Interviewer: We have a nanobody and its target, a Bola-like protein.

The target sequence is: MDALTADYLHKVIAERLEANLVQVQDMSGGCGLAFAVIIVSPIFQGKNKLMRHRLVNNALKQEMNSIHAFTQKVFTPEEWELQKVNYEN

The starting nanobody is: QVQLQESGGGLVQAGGSLRLSCAASGSTSSIFYTGWYRQAPGKEREFVAAILSSGRTLYADSVKGRFTISRDNAKNTVYLQMNSLKPEDTAVYYCAVELRGPRPRLYWGQGTQVTVSS

Predicted structure:
Amino acid sequence: MDALTADYLHKVIAERLEANLVQVQDMSGGCGLAFAVIIVSPIFQGKNKLMRHRLVNNALKQEMNSIHAFTQKVFTPEEWELQKVNYEN
Amino acid sequence: QVQLQESGGGLVQAGGSLRLSCAASGSTSSIFYTGWYRQAPGKEREFVAAILSSGRTLYADSVKGRFTISRDNAKNTVYLQMNSLKPEDTAVYYCAVELRGPRPRLYWGQGTQVTVSS
Repeated sequence: MDALTADYLHKVIAERLEANLVQVQDMSGGCGLAFAVIIVSPIFQGKNKLMRHRLVNNALKQEMNSIHAFTQKVFTPEEWELQKVNYEN
Repeated sequence: QVQLQESGGGLVQAGGSLRLSCAASGSTSSIFYTGWYRQAPGKEREFVAAILSSGRTLYADSVKGRFTISRDNAKNTVYLQMNSLKPEDTAVYYCAVELRGPRPRLYWGQGTQVTVSS
């Protein structure tokens, strides 16, 4: 099987974490070894940062076996309304 | 665009029940998320419950086991059944929807008052 792609991660993150907004960047020059992601999903409601990160890591358990570095920023829809000026425009 | 009409609020004695409704009109086929929030005087708005287009439901810990969210797709209406109400549930309840799209945003209803007397 081939290296992980940003497009693949985008799809599985959106599906498994029921996210309305997902942004994925391959930080390893296309080698599929390092990714930075932004995830906006209502499933993060009521969860602290540690719990949110565990929820993401559990959803991507298989994929994490091949990822060397994974940076995540996660938001609820309400949090995203406040933060999106820093990421859009 | 989507417009939301909330109803079902009112005054109820502690231990009682109310059912809130959030009827949606407009671009309802694109709704990804419908949530209920509440705001008590002098406090920040807090999450209560949500139902996703997948049918998955989410609840704040403070309402689990007492509140139930449900959806009637034929009426484009989301319900919040509130049982075993307590005085601390007193607040203005708002529904909100998030539409699918590359730039998601929340659309808010006007709010409906729920008052729980002891």

How does it sit?

Designer: Every structure and binding verdict here comes from computation rather than measurement. Numbering runs sequentially along each chain, with no antibody scheme. The binder's F32, L52, S54 and R56 gather around target E18, while its Y33 and L58 lie against target P42. Framework Y37 and F47 meet target Q45, and CDR3 reaches target N20 and the helix carrying P77, E78 and E81.

Interviewer: What's E98Q likely to do to binding?

Designer: Likely enhance it, so this candidate becomes the baseline. In CDR3, either side chain hydrogen-bonds to target N20 and rests against P77. Shedding a negative charge near an acidic helix might help, but the unchanged contacts don't explain the gain.

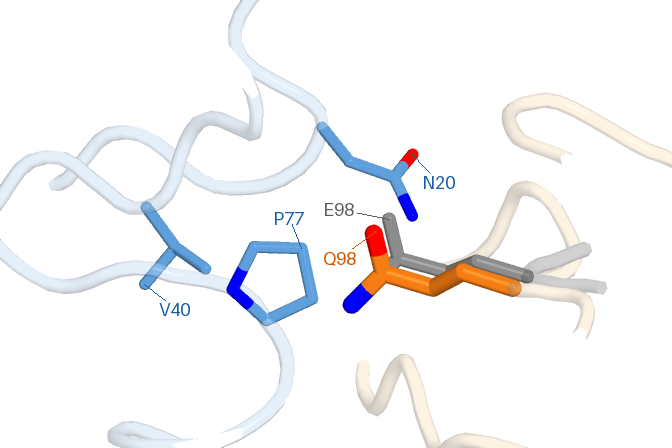
E98Q beside target N20, V40 and P77, with the old side chain gray, the new one orange and target residues blue. Only one of the repeated predictions is pictured each time, with dashes for its possible hydrogen bonds; the text follows the consensus of the predictions, so the two can differ.

Interviewer: Is binding impaired by L52S?

Designer: Yes, severely, the prediction says. This CDR2 leucine lies against target E18 and P42, and with serine no reliable complex emerges. Serine is probably too small and polar to cover that surface.

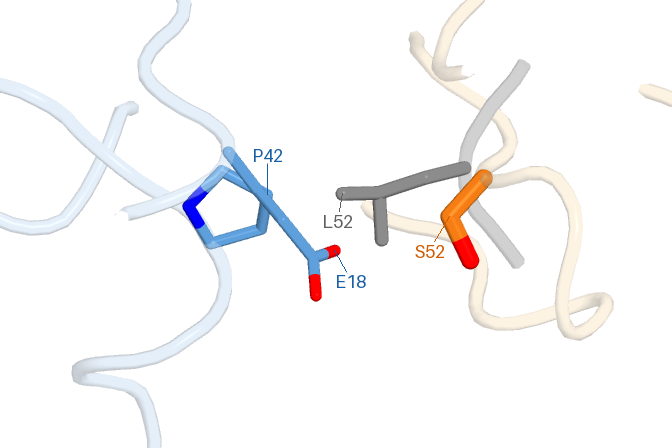
L52S with target E18 and P42.

Interviewer: Is S54N+P102L+L106Q an upgrade?

Designer: No, a steep predicted downgrade. Binder S54 hydrogen-bonds to target E18, P102 grazes L21, and L106 lies along P77, E78 and E81. Losing that leucine's nonpolar cover could hurt, but the candidate can't be placed reliably and no mutation is isolated.

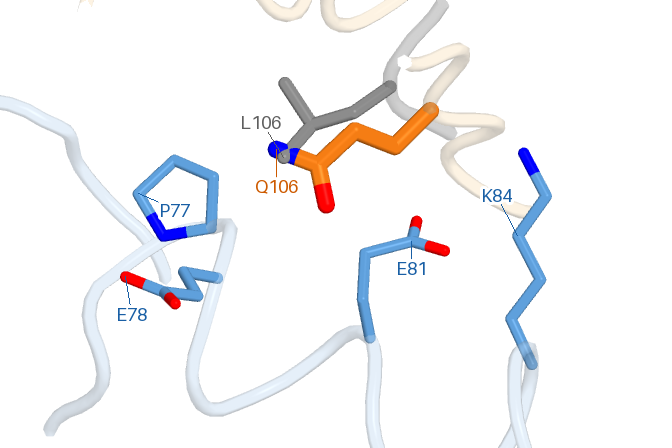
L106Q with target P77, E78, E81 and K84.

Interviewer: Does F32Y make the association less stable?

Designer: Yes, far less stable in the model. This CDR1 ring nestles against target E18, A19, N20 and P42. Tyrosine adds only a hydroxyl, yet its placement is uncertain, which suggests a snug site with no room for one.

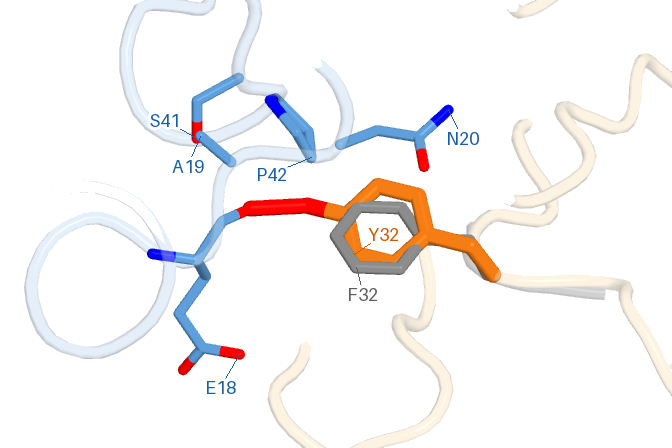
F32Y among target E18, A19, N20, S41 and P42.

Interviewer: What would you expect from Y33W?

Designer: Expect roughly unchanged binding, so the baseline keeps tyrosine. Both CDR1 rings cover target P42 and P77, but tryptophan trades the hydrogen bond to Q45 for packing. Binder F47 gains target G46, while binder L58 loses P42, P104 loses L21, and L99 loses its backbone bond to N20. The gains and losses may cancel.

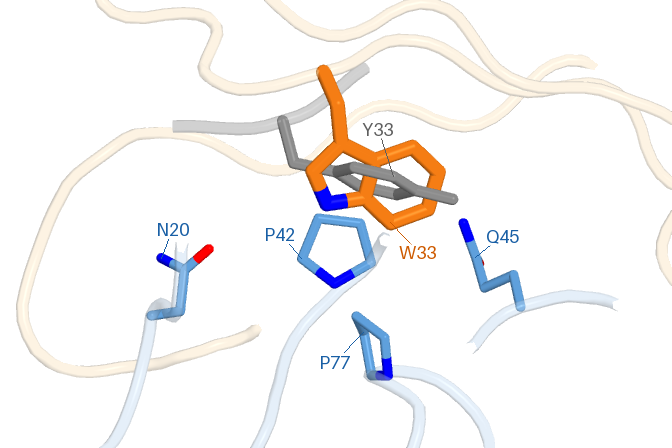
Y33W with target N20, P42, Q45 and P77.

Interviewer: Is F32G+S54I+R56F likely to make the binder stickier?

Designer: No, likely far less sticky, with no dependable pose. Glycine removes the ring beside target P42, isoleucine can't keep serine's hydrogen bond to E18, and phenylalanine replaces an arginine that only brushes E18 in this baseline. Either of the first two losses could matter.

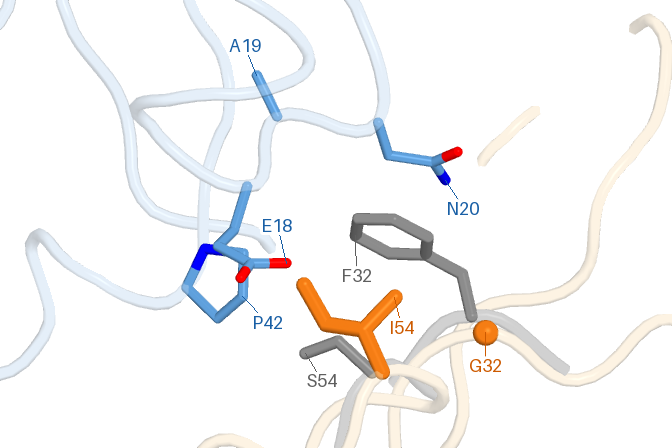
F32G and S54I laid onto the baseline pose, near target E18, A19, N20 and P42.

Interviewer: What's Y33V+L58K+P104F likely to do?

Designer: Likely diminish binding sharply, and the docking is uncertain. Valine gives up the ring over target P42 and P77, lysine brings charge to the nonpolar P42 and I43, and phenylalanine adds bulk where CDR3 meets L21. I can't apportion the blame.

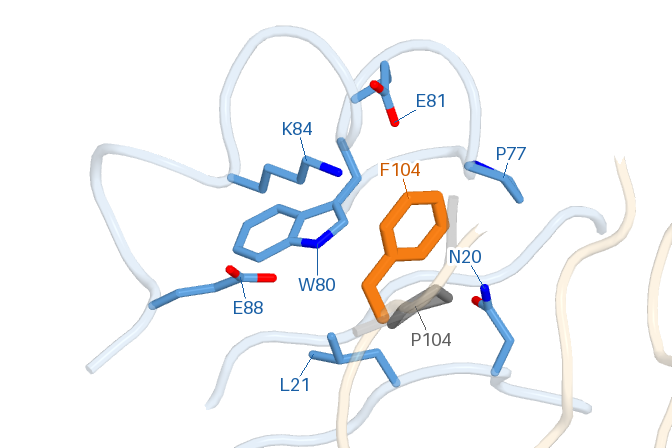
P104F with target N20, L21, P77 and W80 nearby.

Interviewer: Is binding impaired by L58T+L99M+P104I?

Designer: Yes, heavily in the prediction, which settles on no arrangement. Threonine offers target P42 and I43 less nonpolar surface. Binder L99 bonds to target N20 through its backbone, which methionine could also do, but replacing the rigid proline beside target L21 might reshape CDR3.

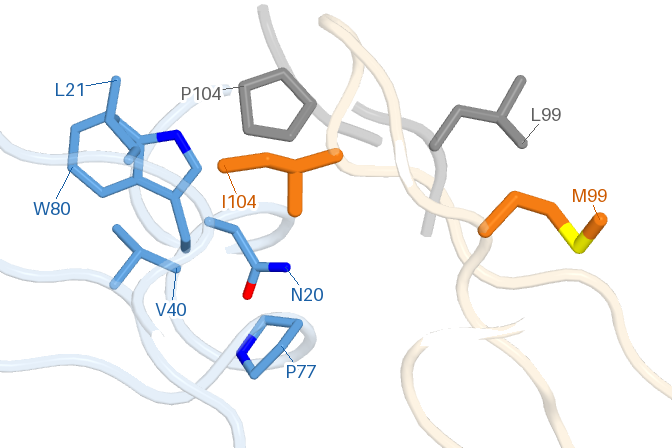
P104I and L99M near target N20, L21, V40, P77 and W80.

Interviewer: Is F32L+Q98R+L106T an upgrade?

Designer: No, a large computed downgrade, without a trustworthy pose. The flat ring beside target A19 disappears, a long charged side chain replaces the glutamine bonded to N20, and a shorter one faces the helix. Any of these could spoil the fit.

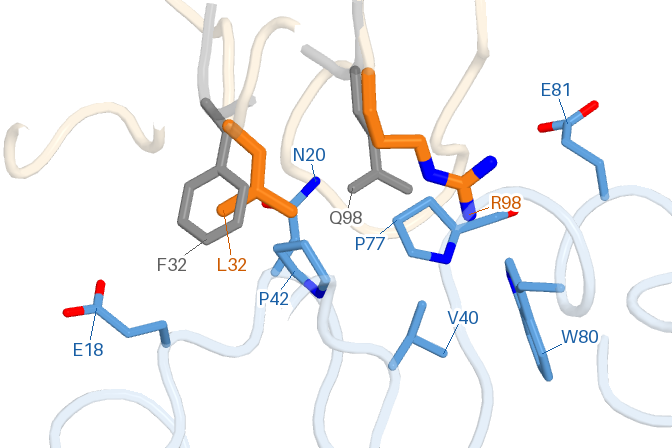
Q98R and F32L laid onto the baseline pose, near target E18, N20, P42 and P77.

Interviewer: Does Y33L+L58I+R100I destabilize the association?

Designer: Yes, greatly, by prediction, and the new contacts are unknown. Binder R100 only skims target N20, and isoleucine changes the branching against P42 and I43. I suspect losing tyrosine's ring and its bond to Q45, though that isn't tested alone.

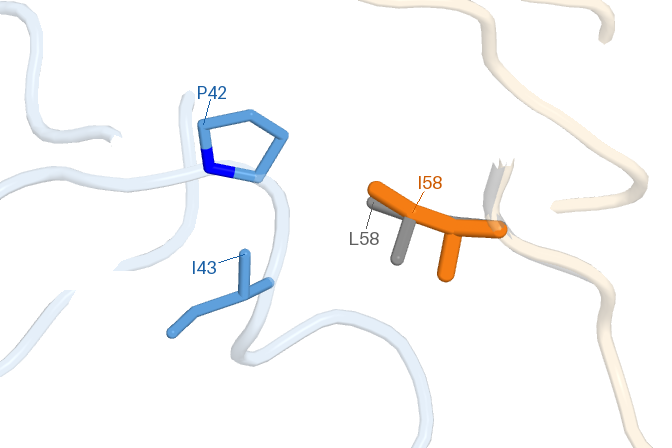
L58I laid onto the baseline pose, beside target P42 and I43.

Interviewer: What would you expect from Y33W+Q98E+L99T?

Designer: Expect stronger binding, probably, and all three enter the baseline. Tryptophan covers target P42, Q45 and P77. The restored glutamate touches N20 and P77 without glutamine's hydrogen bond, and threonine keeps the backbone bond to N20. Binder F47 gains target G46, while binder L58, P104 and L106 lose P42, L21 and P77 respectively. Since Y33W alone loses that backbone bond, its neighbours in CDR3 may now accommodate it better, but no single mutation earns the credit.

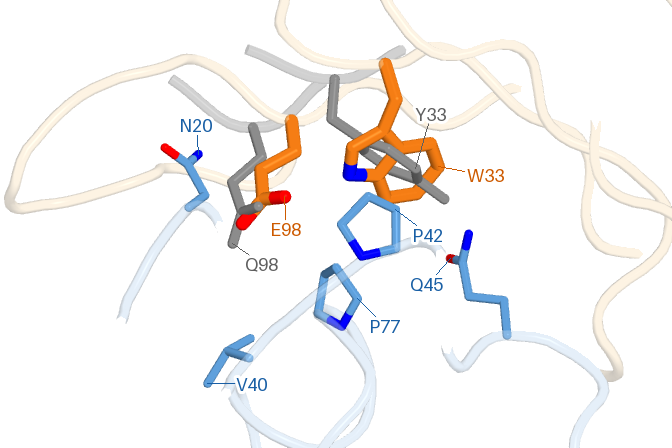
Y33W and Q98E with target N20, V40, P42, Q45 and P77.

Interviewer: Is L106K likely to make it stickier?

Designer: No, likely much less sticky. This CDR3 leucine rests on target E78 and E81, so lysine looks tempting, yet no convincing complex forms. Leucine presumably covers the glutamates' carbon stems in a way that an opposite charge can't replace.

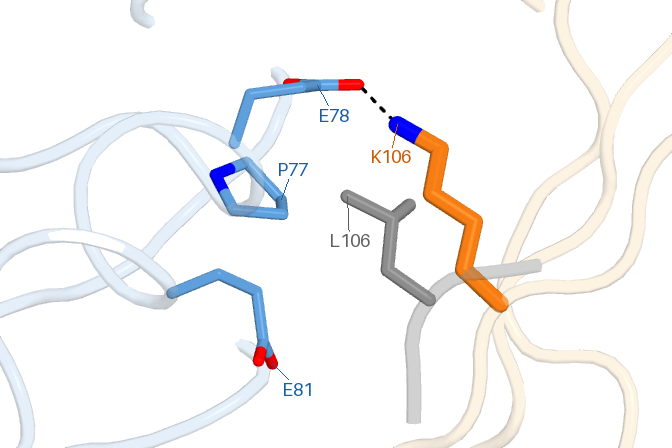
L106K with target P77, E78 and E81.

Interviewer: What's L52Y+L58N+R100K likely to do?

Designer: Likely diminish binding a great deal, leaving the pose unresolved. Tyrosine may crowd target E18 and P42, and asparagine is a polar partner for I43. The lysine swap looks milder, since that arginine hardly reaches N20.

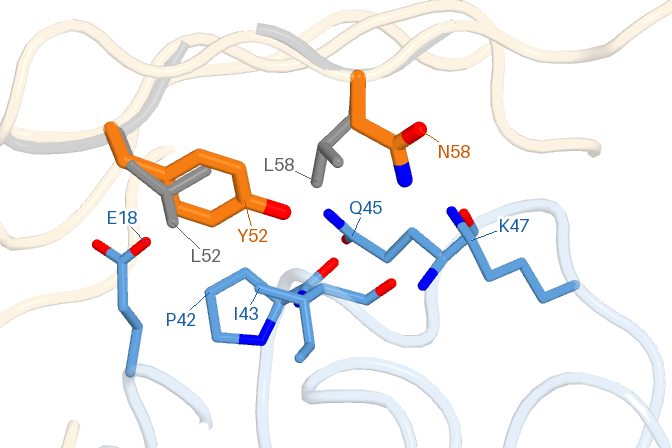
L52Y and L58N laid onto the baseline pose, near target E18, P42, I43 and Q45.

Interviewer: Is binding impaired by W33Y+L58Y+L106V?

Designer: Yes, it's predicted to be badly impaired, with no clear docking. Earlier baselines tolerate tyrosine over target P42, so suspicion falls more on the new bulk against I43 or the shortened reach toward E78 and E81.

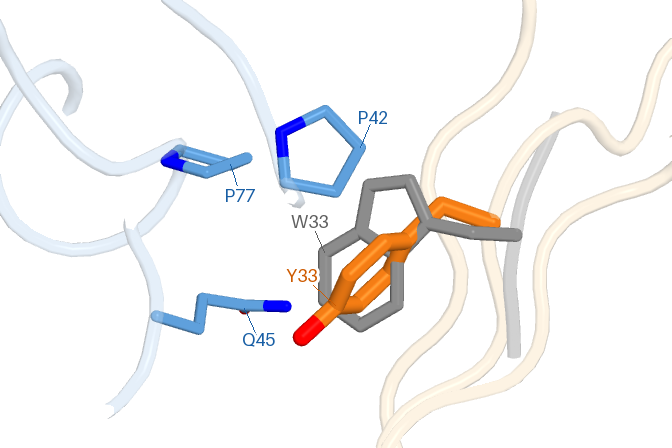
W33Y laid onto the baseline pose, with target P42, Q45 and P77.

Interviewer: Is R56M+G101R+P104S an upgrade?

Designer: No, a major modelled downgrade, and the placement is unreliable. In this baseline, binder R56 touches target I43 and forms a salt bridge with E18, which methionine can't make. Replacing the glycine and proline near target N20 could also alter CDR3's shape.

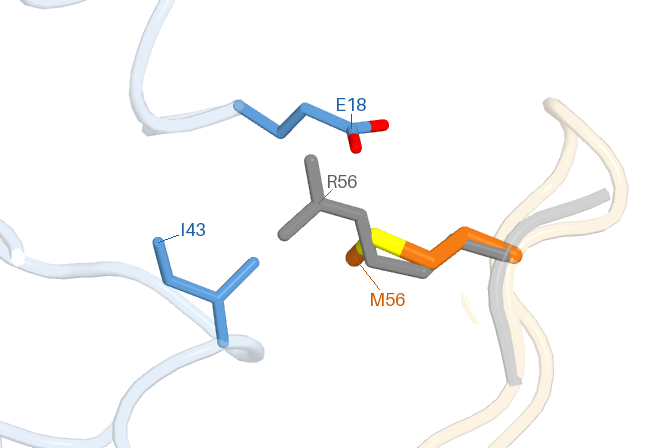
R56M laid onto the baseline pose, beside target E18 and I43.

Interviewer: Does F32Q make the association less stable?

Designer: Yes, far less stable, as computed. No credible pose replaces the ring's contacts with target E18, A19, N20 and P42. Glutamine is flexible and polar, so, taken with F32Y, this suggests the site favors a plain nonpolar ring.

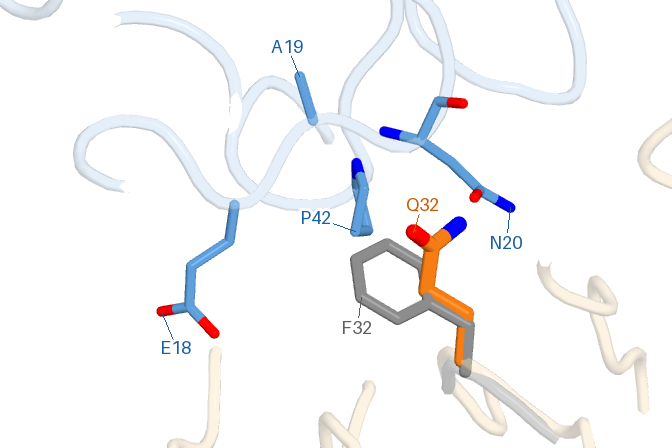
F32Q laid onto the baseline pose, among target E18, A19, N20 and P42.

Interviewer: What would you expect from F32I+S54D+E98R?

Designer: Expect much weaker binding, with no firm pose. Isoleucine removes that same ring, aspartate puts a negative charge where serine bonds to target E18, and arginine may crowd N20 and P77. Their effects can't be separated.

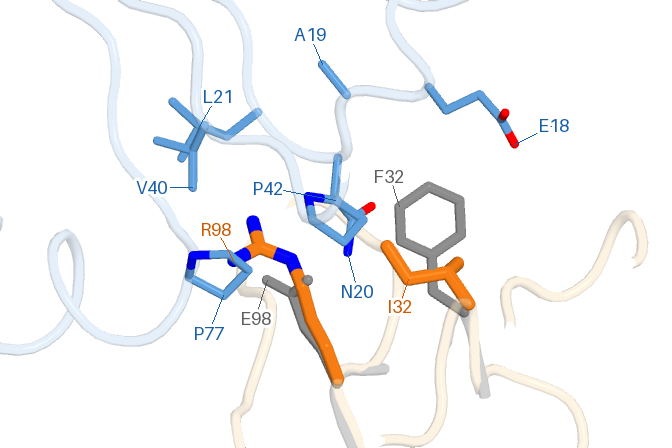
E98R and F32I laid onto the baseline pose, near target E18, N20, P42 and P77.

Interviewer: Which design comes out best?

Designer: The Y33W+Q98E+L99T candidate. With E98 restored, it differs from the start only by Y33W+L99T. It is predicted to bind far better than the start, though confidence in its interface is moderate.

Its sequence is: QVQLQESGGGLVQAGGSLRLSCAASGSTSSIFWTGWYRQAPGKEREFVAAILSSGRTLYADSVKGRFTISRDNAKNTVYLQMNSLKPEDTAVYYCAVETRGPRPRLYWGQGTQVTVSS

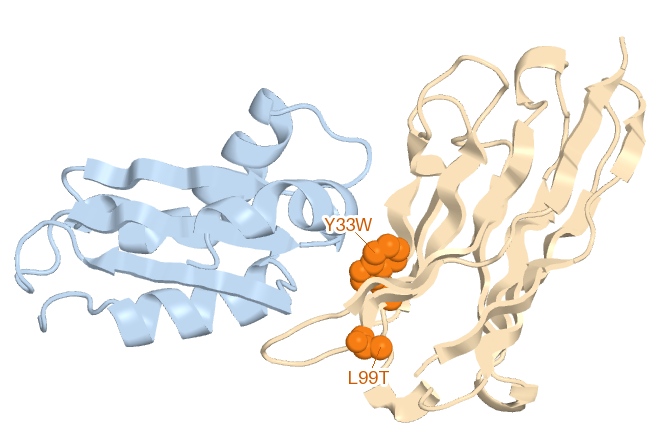
The final complex, with the target pale blue, the binder pale orange and side chains that differ from the start as orange spheres.

Interviewer: So what does this target want from a binder?

Designer: The predictions favor close nonpolar packing edged by polar contacts. The clearest cases are binder F32 and L52 around target E18 and P42, and binder L106 against E78 and E81. They also favor an aromatic at binder position 33, with tryptophan doing best alongside E98 and T99, and either glutamate or glutamine at 98.

Binder S54 and R56 pairing with target E18, L58 against I43, and P104 near N20 look worth keeping, though they only change in combinations. Framework Y37 and F47 meet target Q45, and binder R45 forms a salt bridge with E78, all untested by mutation.

The predictions argue against polar replacements for F32, L52 or L106, even a single added hydroxyl on F32, and against assuming that an acidic patch calls for a positive charge.